# Side-chain replacements in a minibinder against a Pseudomonas type III secretion protein

The target was a type III secretion protein from Pseudomonas.

Target sequence: MHSRGQSYARSGQERRGLTYLLMAYRICPDDIHILRSLIALFTQSGDGRRALNALDYLIGLEGEHPCHALLRSRALWVSGDHAGARECFSRHLLGPAPPRTSNP

Starting binder sequence: SRERVYAFLLLAELAVTFVLLAFGEGLSPEERDRAILNFARNFGAHIPDPELRRQAEEFYIRVSRKLERMYEAGSSDEEIRDEAQREALEKIAQ

All structures and outcomes described here were computed, and none rests on a binding measurement.

## Trial 1: G24A

Replacement G24A, in binder helix 1, was predicted to be harmful relative to the starting design, which remained the baseline. Glycine had only grazed target W77, whereas alanine rested against it. The binder shifted and its A35 lost target F89, suggesting that even an added methyl group could not fit without rearrangement.

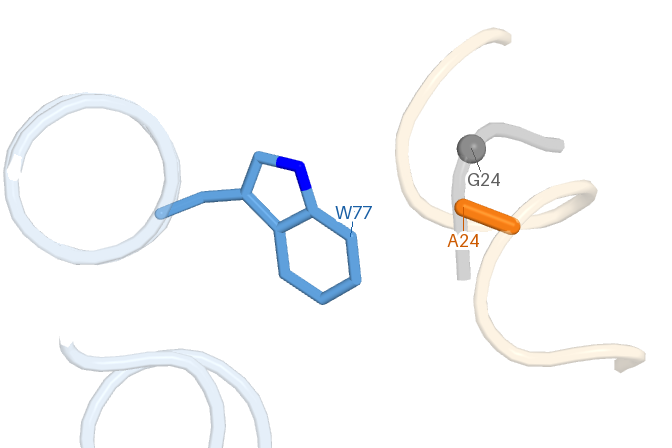
G24A beside target W77, with the old residue in gray, the new one in orange and the target in blue. In every panel, a dashed line is a polar contact in that particular model; the discussion ignores those that don't recur across predictions.

## Trial 2: L10F/E13I/R81M

The combination L10F/E13I/R81M was predicted to be very harmful and was discarded. In the baseline, helix 1 residues L10 and E13 had respectively touched target R36 and hydrogen-bonded to target Q6, while R81 in helix 4 had hydrogen-bonded to target Q44. Nonpolar side chains would forfeit those bonds, but the variant could not be placed reliably, leaving the cause unresolved.

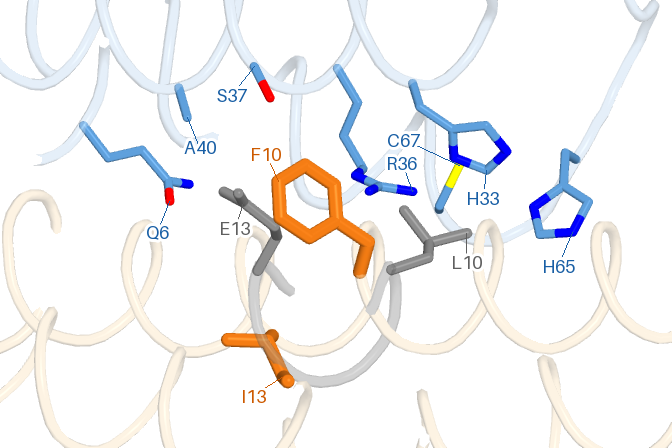
L10F and E13I laid onto the baseline pose, near target Q6, H33, R36 and A40.

## Trial 3: F39Y

F39Y, in helix 2, was predicted to be strongly harmful and was rejected. Phenylalanine had nestled among target P66, C67, L70 and L93; tyrosine kept only the leucines. The binder moved, gaining a salt bridge from its R2 to target D31 but losing the contacts of its F18, A35 and N38 with target L70, F89 and L93, respectively. This largely nonpolar patch probably accommodated the hydroxyl poorly.

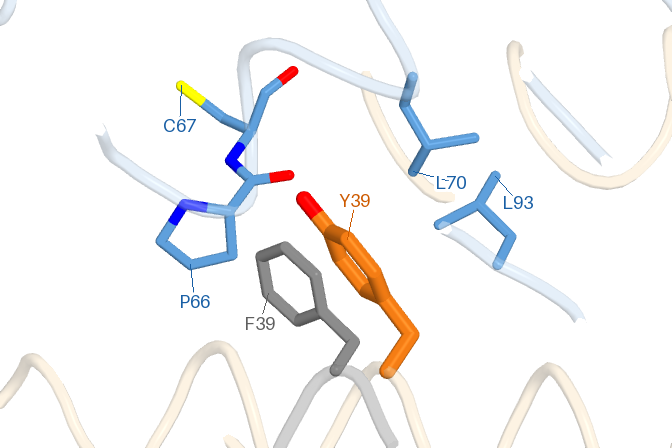
F39Y among target P66, C67, L70 and L93.

## Trial 4: E25Y/E78A/R81M

Together, E25Y/E78A/R81M were predicted to be harmless but no improvement, so the baseline stood. In helix 1, Y25 retained the glutamate's contacts with target W77 and R86, reached target A85 and F89, and hydrogen-bonded to target S73. In helix 4, A78 still touched target R10, while M81 met target Q44 without the former hydrogen bond. Gains and losses may have cancelled.

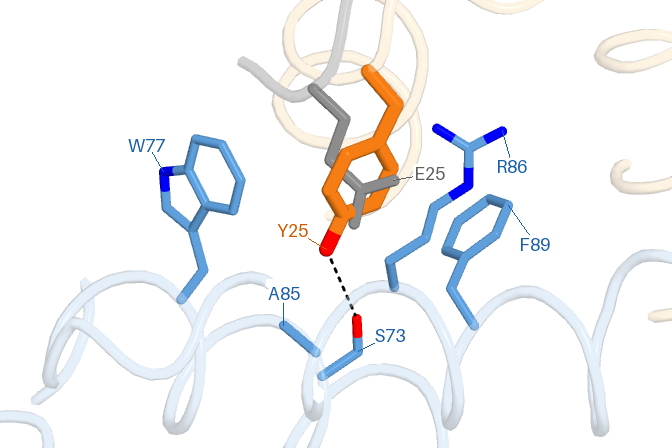
E25Y with target S73, W77, A85, R86 and F89.

## Trial 5: R81Y

The helix 4 replacement R81Y was predicted to be harmful and was not kept. Tyrosine lay against target Y8 and Q44 but lacked arginine's hydrogen bond to Q44. The pose changed, separating binder E25, A35 and N38 from target W77, F89 and L93, respectively. Because methionine had also lost that bond in a harmless combination, the rigid ring seemed the likelier problem.

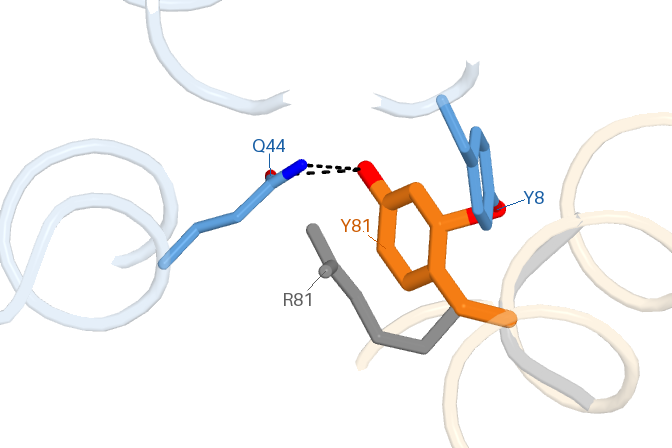
R81Y near target Y8 and Q44, with the old binder laid onto the new pose.

## Trial 6: L37P/N38R/E78D

L37P/N38R/E78D was predicted to be severely harmful and was dropped. In helix 2, L37 had made no lasting target contact and N38 had hydrogen-bonded to the backbone of target L93; in helix 4, E78 had touched target R10. No dependable pose emerged. Proline, lacking a backbone amide hydrogen, may have disrupted helix 2, although its effect was not isolated.

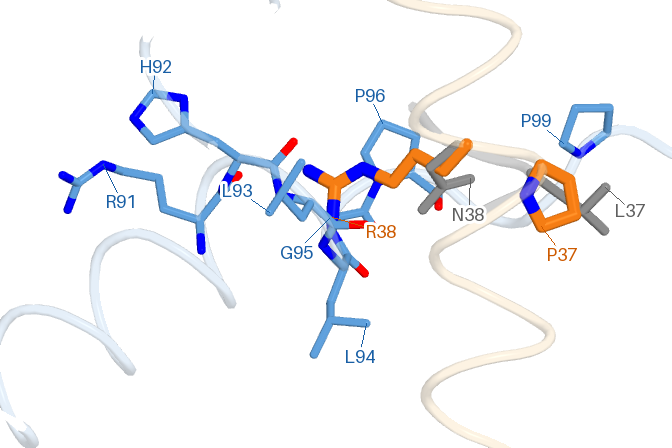
N38R and L37P superimposed on the baseline pose, beside target residues R91 to P96.

## Trial 7: L14F/F18W/L37Q

The prediction for L14F/F18W/L37Q was very harmful, and the baseline was retained. In helix 1, L14 had fitted against target C67, L70 and L71, and F18 against target L70 and F89; binder L37 had no steady partner. Larger rings may have overcrowded this hydrophobic surface, but the variant's placement was too uncertain to tell.

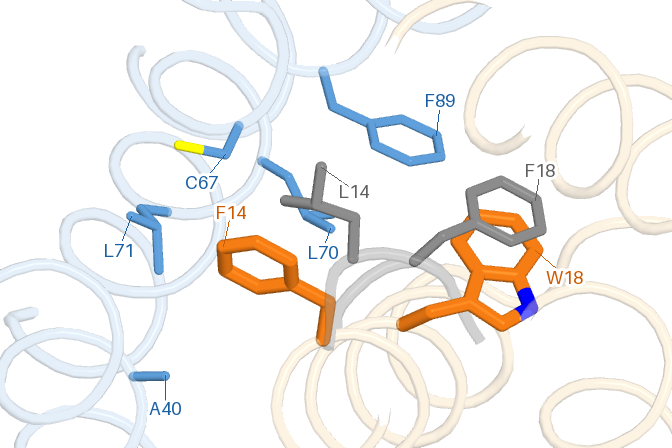
L14F and F18W with target A40, C67, L70, L71 and F89.

## Trial 8: Y6T

Y6T, early in helix 1, was predicted to be harmful and was set aside. Tyrosine had leaned on target H33, whereas threonine made no persistent target contact. The short, branched side chain was probably a poor substitute for a broad aromatic surface against histidine.

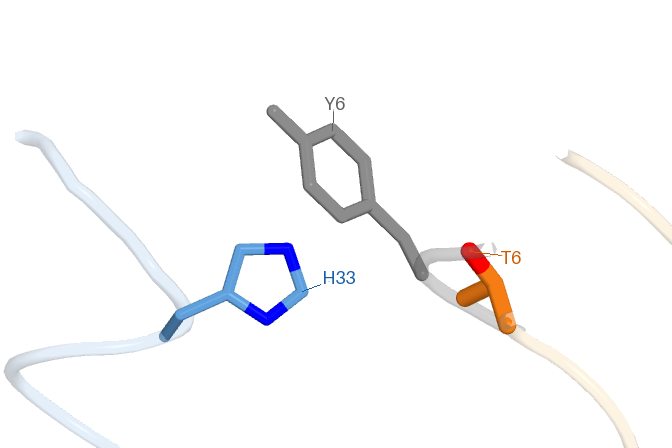
Y6T beside target H33.

## Trial 9: L21A/E25A/A35S

Introducing L21A/E25A/A35S was predicted to be harmful, leaving the baseline unchanged. In helix 1, L21 had spanned target S73, R74, W77 and F89, but alanine reached only F89. Binder A25 lost target W77 and scarcely met R86, while S35 in helix 2 exchanged target F89 for L93. Reduced coverage around target W77 was a plausible cause, though no single replacement could be blamed.

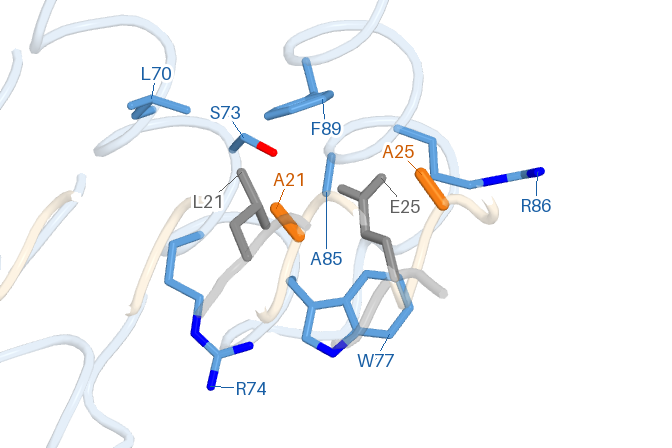
L21A and E25A facing target S73, R74, W77, R86 and F89.

## Trial 10: E13M/H46F/Q85M

E13M/H46F/Q85M was predicted to be highly harmful and went no further. Binder E13 had hydrogen-bonded to target Q6, H46 in helix 2 had rested on target P66, and Q85 in helix 4 had lacked a stable partner. Each replacement made a polar position hydrophobic, but without a trustworthy pose the contacts could not explain the result.

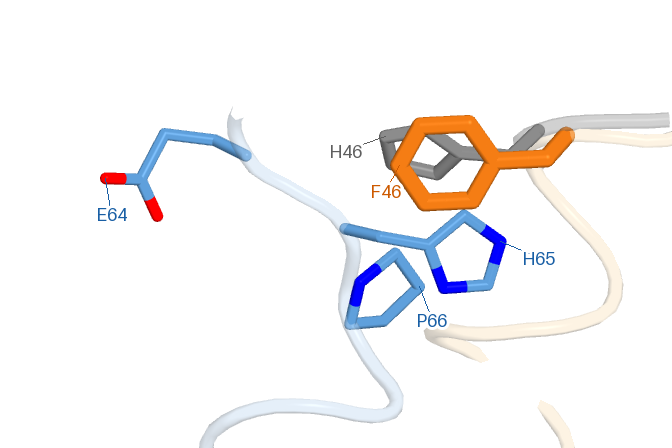
H46F laid onto the baseline pose, near target E64, H65 and P66.

## Trial 11: Q85N

Q85N was predicted to be harmless, with no gain, and was not adopted. Neither amide made steady contact with the target from this helix 4 position, consistent with the shortening having little effect.

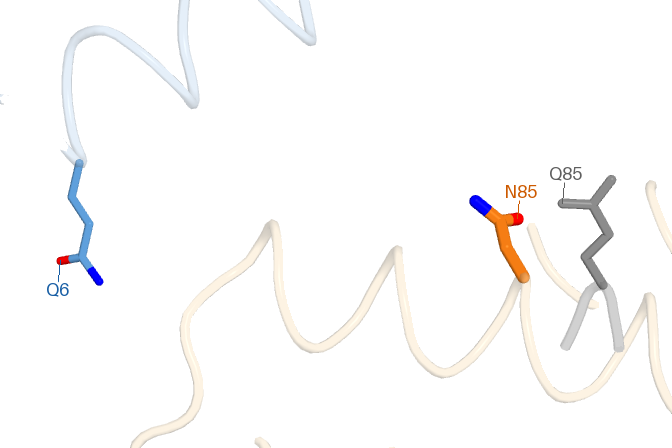
Q85N shown with target Q6.

## Trial 12: L21R

L21R, in helix 1, was predicted to be helpful and entered the baseline. Arginine kept target W77 and F89 but gave up S73 and R74. In the shifted pose, binder E3, Y6 and F18 gained target H33, I34 and H92, respectively, while binder F18, E25 and A35 lost target L70, W77 and F89. Arginine can interact favorably with aromatic rings, but the benefit might equally have come from the repositioning.

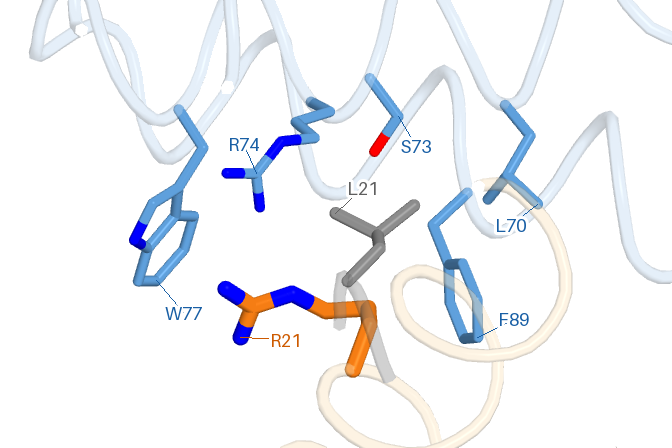
L21R with target L70, S73, R74, W77 and F89.

## Trial 13: F18Y/F43V/E78Q

Against the new baseline, F18Y/F43V/E78Q was predicted to be very harmful and was rejected. Binder Y18 kept target F89 but lost H92. In helix 2, F43 had pressed against target H65 and C67, whereas valine merely brushed H65 and P66. Binder Q78 and E3 disengaged from target R10 and H33, respectively. The losses were too dispersed to assign to one replacement.

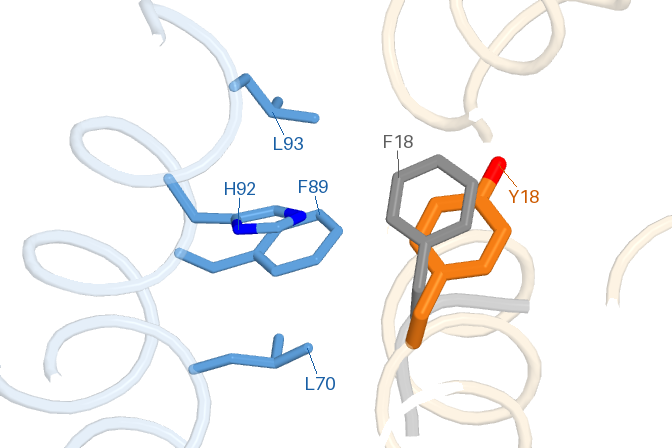
F18Y near target L70, F89, H92 and L93.

## Trial 14: T17I/E25L/L27I

T17I/E25L/L27I was predicted to be harmless, roughly matching the baseline without displacing it. In helix 1, I17 preserved contact with target L70 and R74, and L25 stayed against target R86 and F89 without glutamate's salt bridge to R86. Binder loop residue I27 kept target L93 but lost F89. Elsewhere, binder A22 gained target F89 and binder F43 lost target C67. The salt bridge appeared dispensable in this combination.

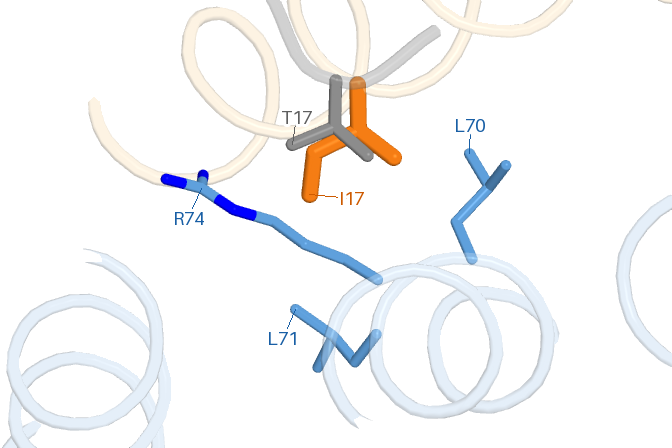
T17I beside target L70, L71 and R74.

## Trial 15: L10W/R21L/Q85R

The set L10W/R21L/Q85R was predicted to be helpful and became the baseline. Binder W10 kept leucine's contact with target R36 and extended to L71, the restored L21 regained target S73 and R74, and binder R85 had no steady partner. As the pose shifted, binder L14, F18 and E25 recovered target C67, L70 and W77, respectively, and the contacts gained by binder E3, Y6 and F18 in trial 12 disappeared. The indole's reach toward the hydrophobic patch was a plausible source of the benefit, but L10W was never tested alone.

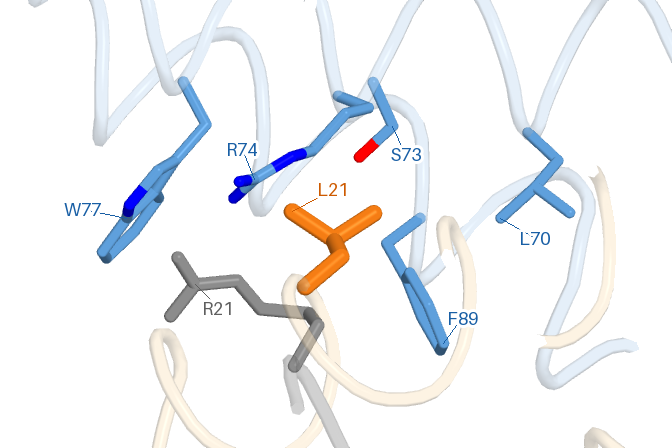
R21L with target L70, S73, R74, W77 and F89.

## Trial 16: E13Q/F43M/E78K

E13Q/F43M/E78K was predicted to be harmless but offered no advantage and was not carried forward. Binder Q13 touched target A40, as glutamate had. Flexible M43 kept target H65 and added P66 and C67, and binder F39 gained target L93. Binder K78 remained against target R10 but lost the salt bridge, which may have offset the extra packing.

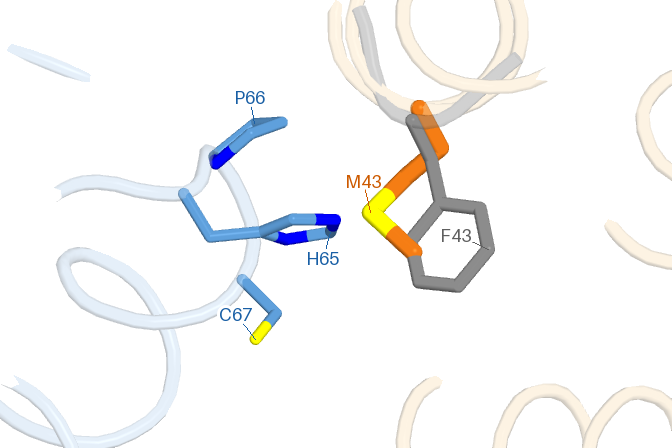
F43M beside target H65, P66 and C67.

## Trial 17: Y6S/E31K/N38Q

A strongly harmful effect was predicted for Y6S/E31K/N38Q, which was discarded. Binder S6 still touched target H33 and added a hydrogen bond to it. In helix 2, K31 lost a glancing contact with target L94, and Q38 lost asparagine's hydrogen bond to the backbone of target G95.

The binder shifted: its L21 and E25 left target W77, and its R34 no longer bonded to the backbone of target L94. New contacts from binder R2, L27 and F43 to target D31, L93 and C67, respectively, apparently did not compensate.

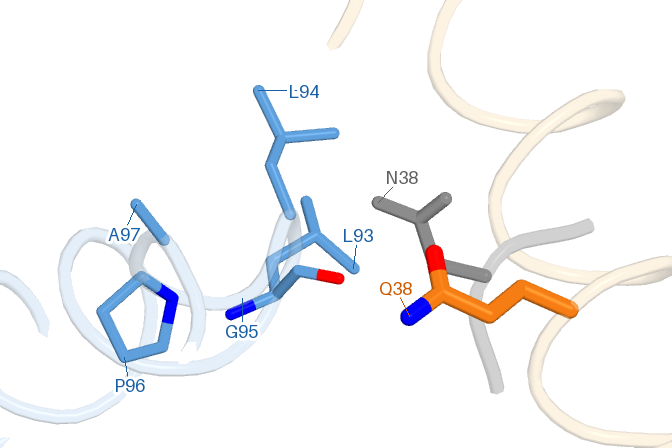
N38Q alongside target L93, L94, G95, P96 and A97.

## Trial 18: R41V/E57D/R81Q

R41V/E57D/R81Q was predicted to be harmful, so the baseline held. V41 in helix 2 lost a marginal contact with target A97, position 57 in helix 3 still had no steady partner, and binder Q81 kept target Q44. Binder E13 gained a hydrogen bond to target Q44, and binder L20 reached target R74. These contacts did not explain the decline.

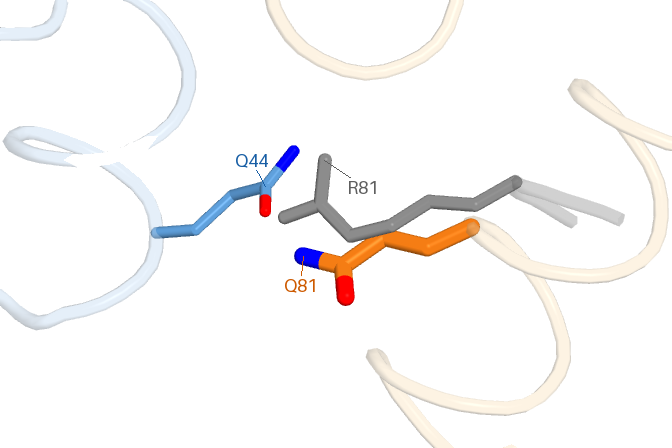
R81Q beside target Q44.

## Final design and predicted preferences

The best design came from trial 15 and was predicted to be far better than the start. With L21R reversed, it differed only by L10W/Q85R.

Final binder sequence: SRERVYAFLWLAELAVTFVLLAFGEGLSPEERDRAILNFARNFGAHIPDPELRRQAEEFYIRVSRKLERMYEAGSSDEEIRDEARREALEKIAQ

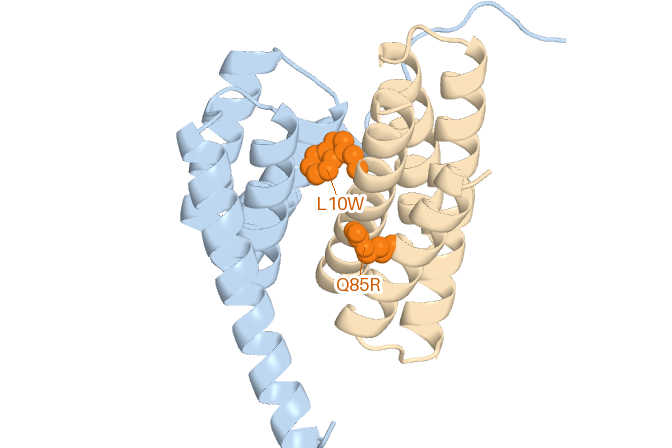
The final complex, with the target in pale blue, the binder in pale orange and the L10W/Q85R side chains as orange spheres.

The predictions favored a hydrophobic face on helices 1 and 2, with binder L14, F18 and F39 covering target P66, C67, L70, L71 and F89. Aromatic residues extended that face: binder Y6 against target H33, and W10, introduced alongside other replacements, against target R36 and L71. Binder position 21 suited a side chain long enough to reach target W77, either leucine or arginine, while position 24 fared better as glycine than alanine.

Around this core, the favored design used binder R34 and N38 to hydrogen-bond to the target backbone at L94 and G95, and binder R81 to meet target Q44. Binder positions 17, 25, 27, 43 and 78 tolerated some combined replacements that kept them against the target, although extra contacts did not guarantee a gain.

The predictions disfavored tyrosine at binder position 39 or 81 and threonine at 6. On the less direct evidence of combined replacements, they also argued against enlarging binder L14 and F18, shrinking L21 to alanine or F43 to valine, replacing N38, or placing proline within helix 2.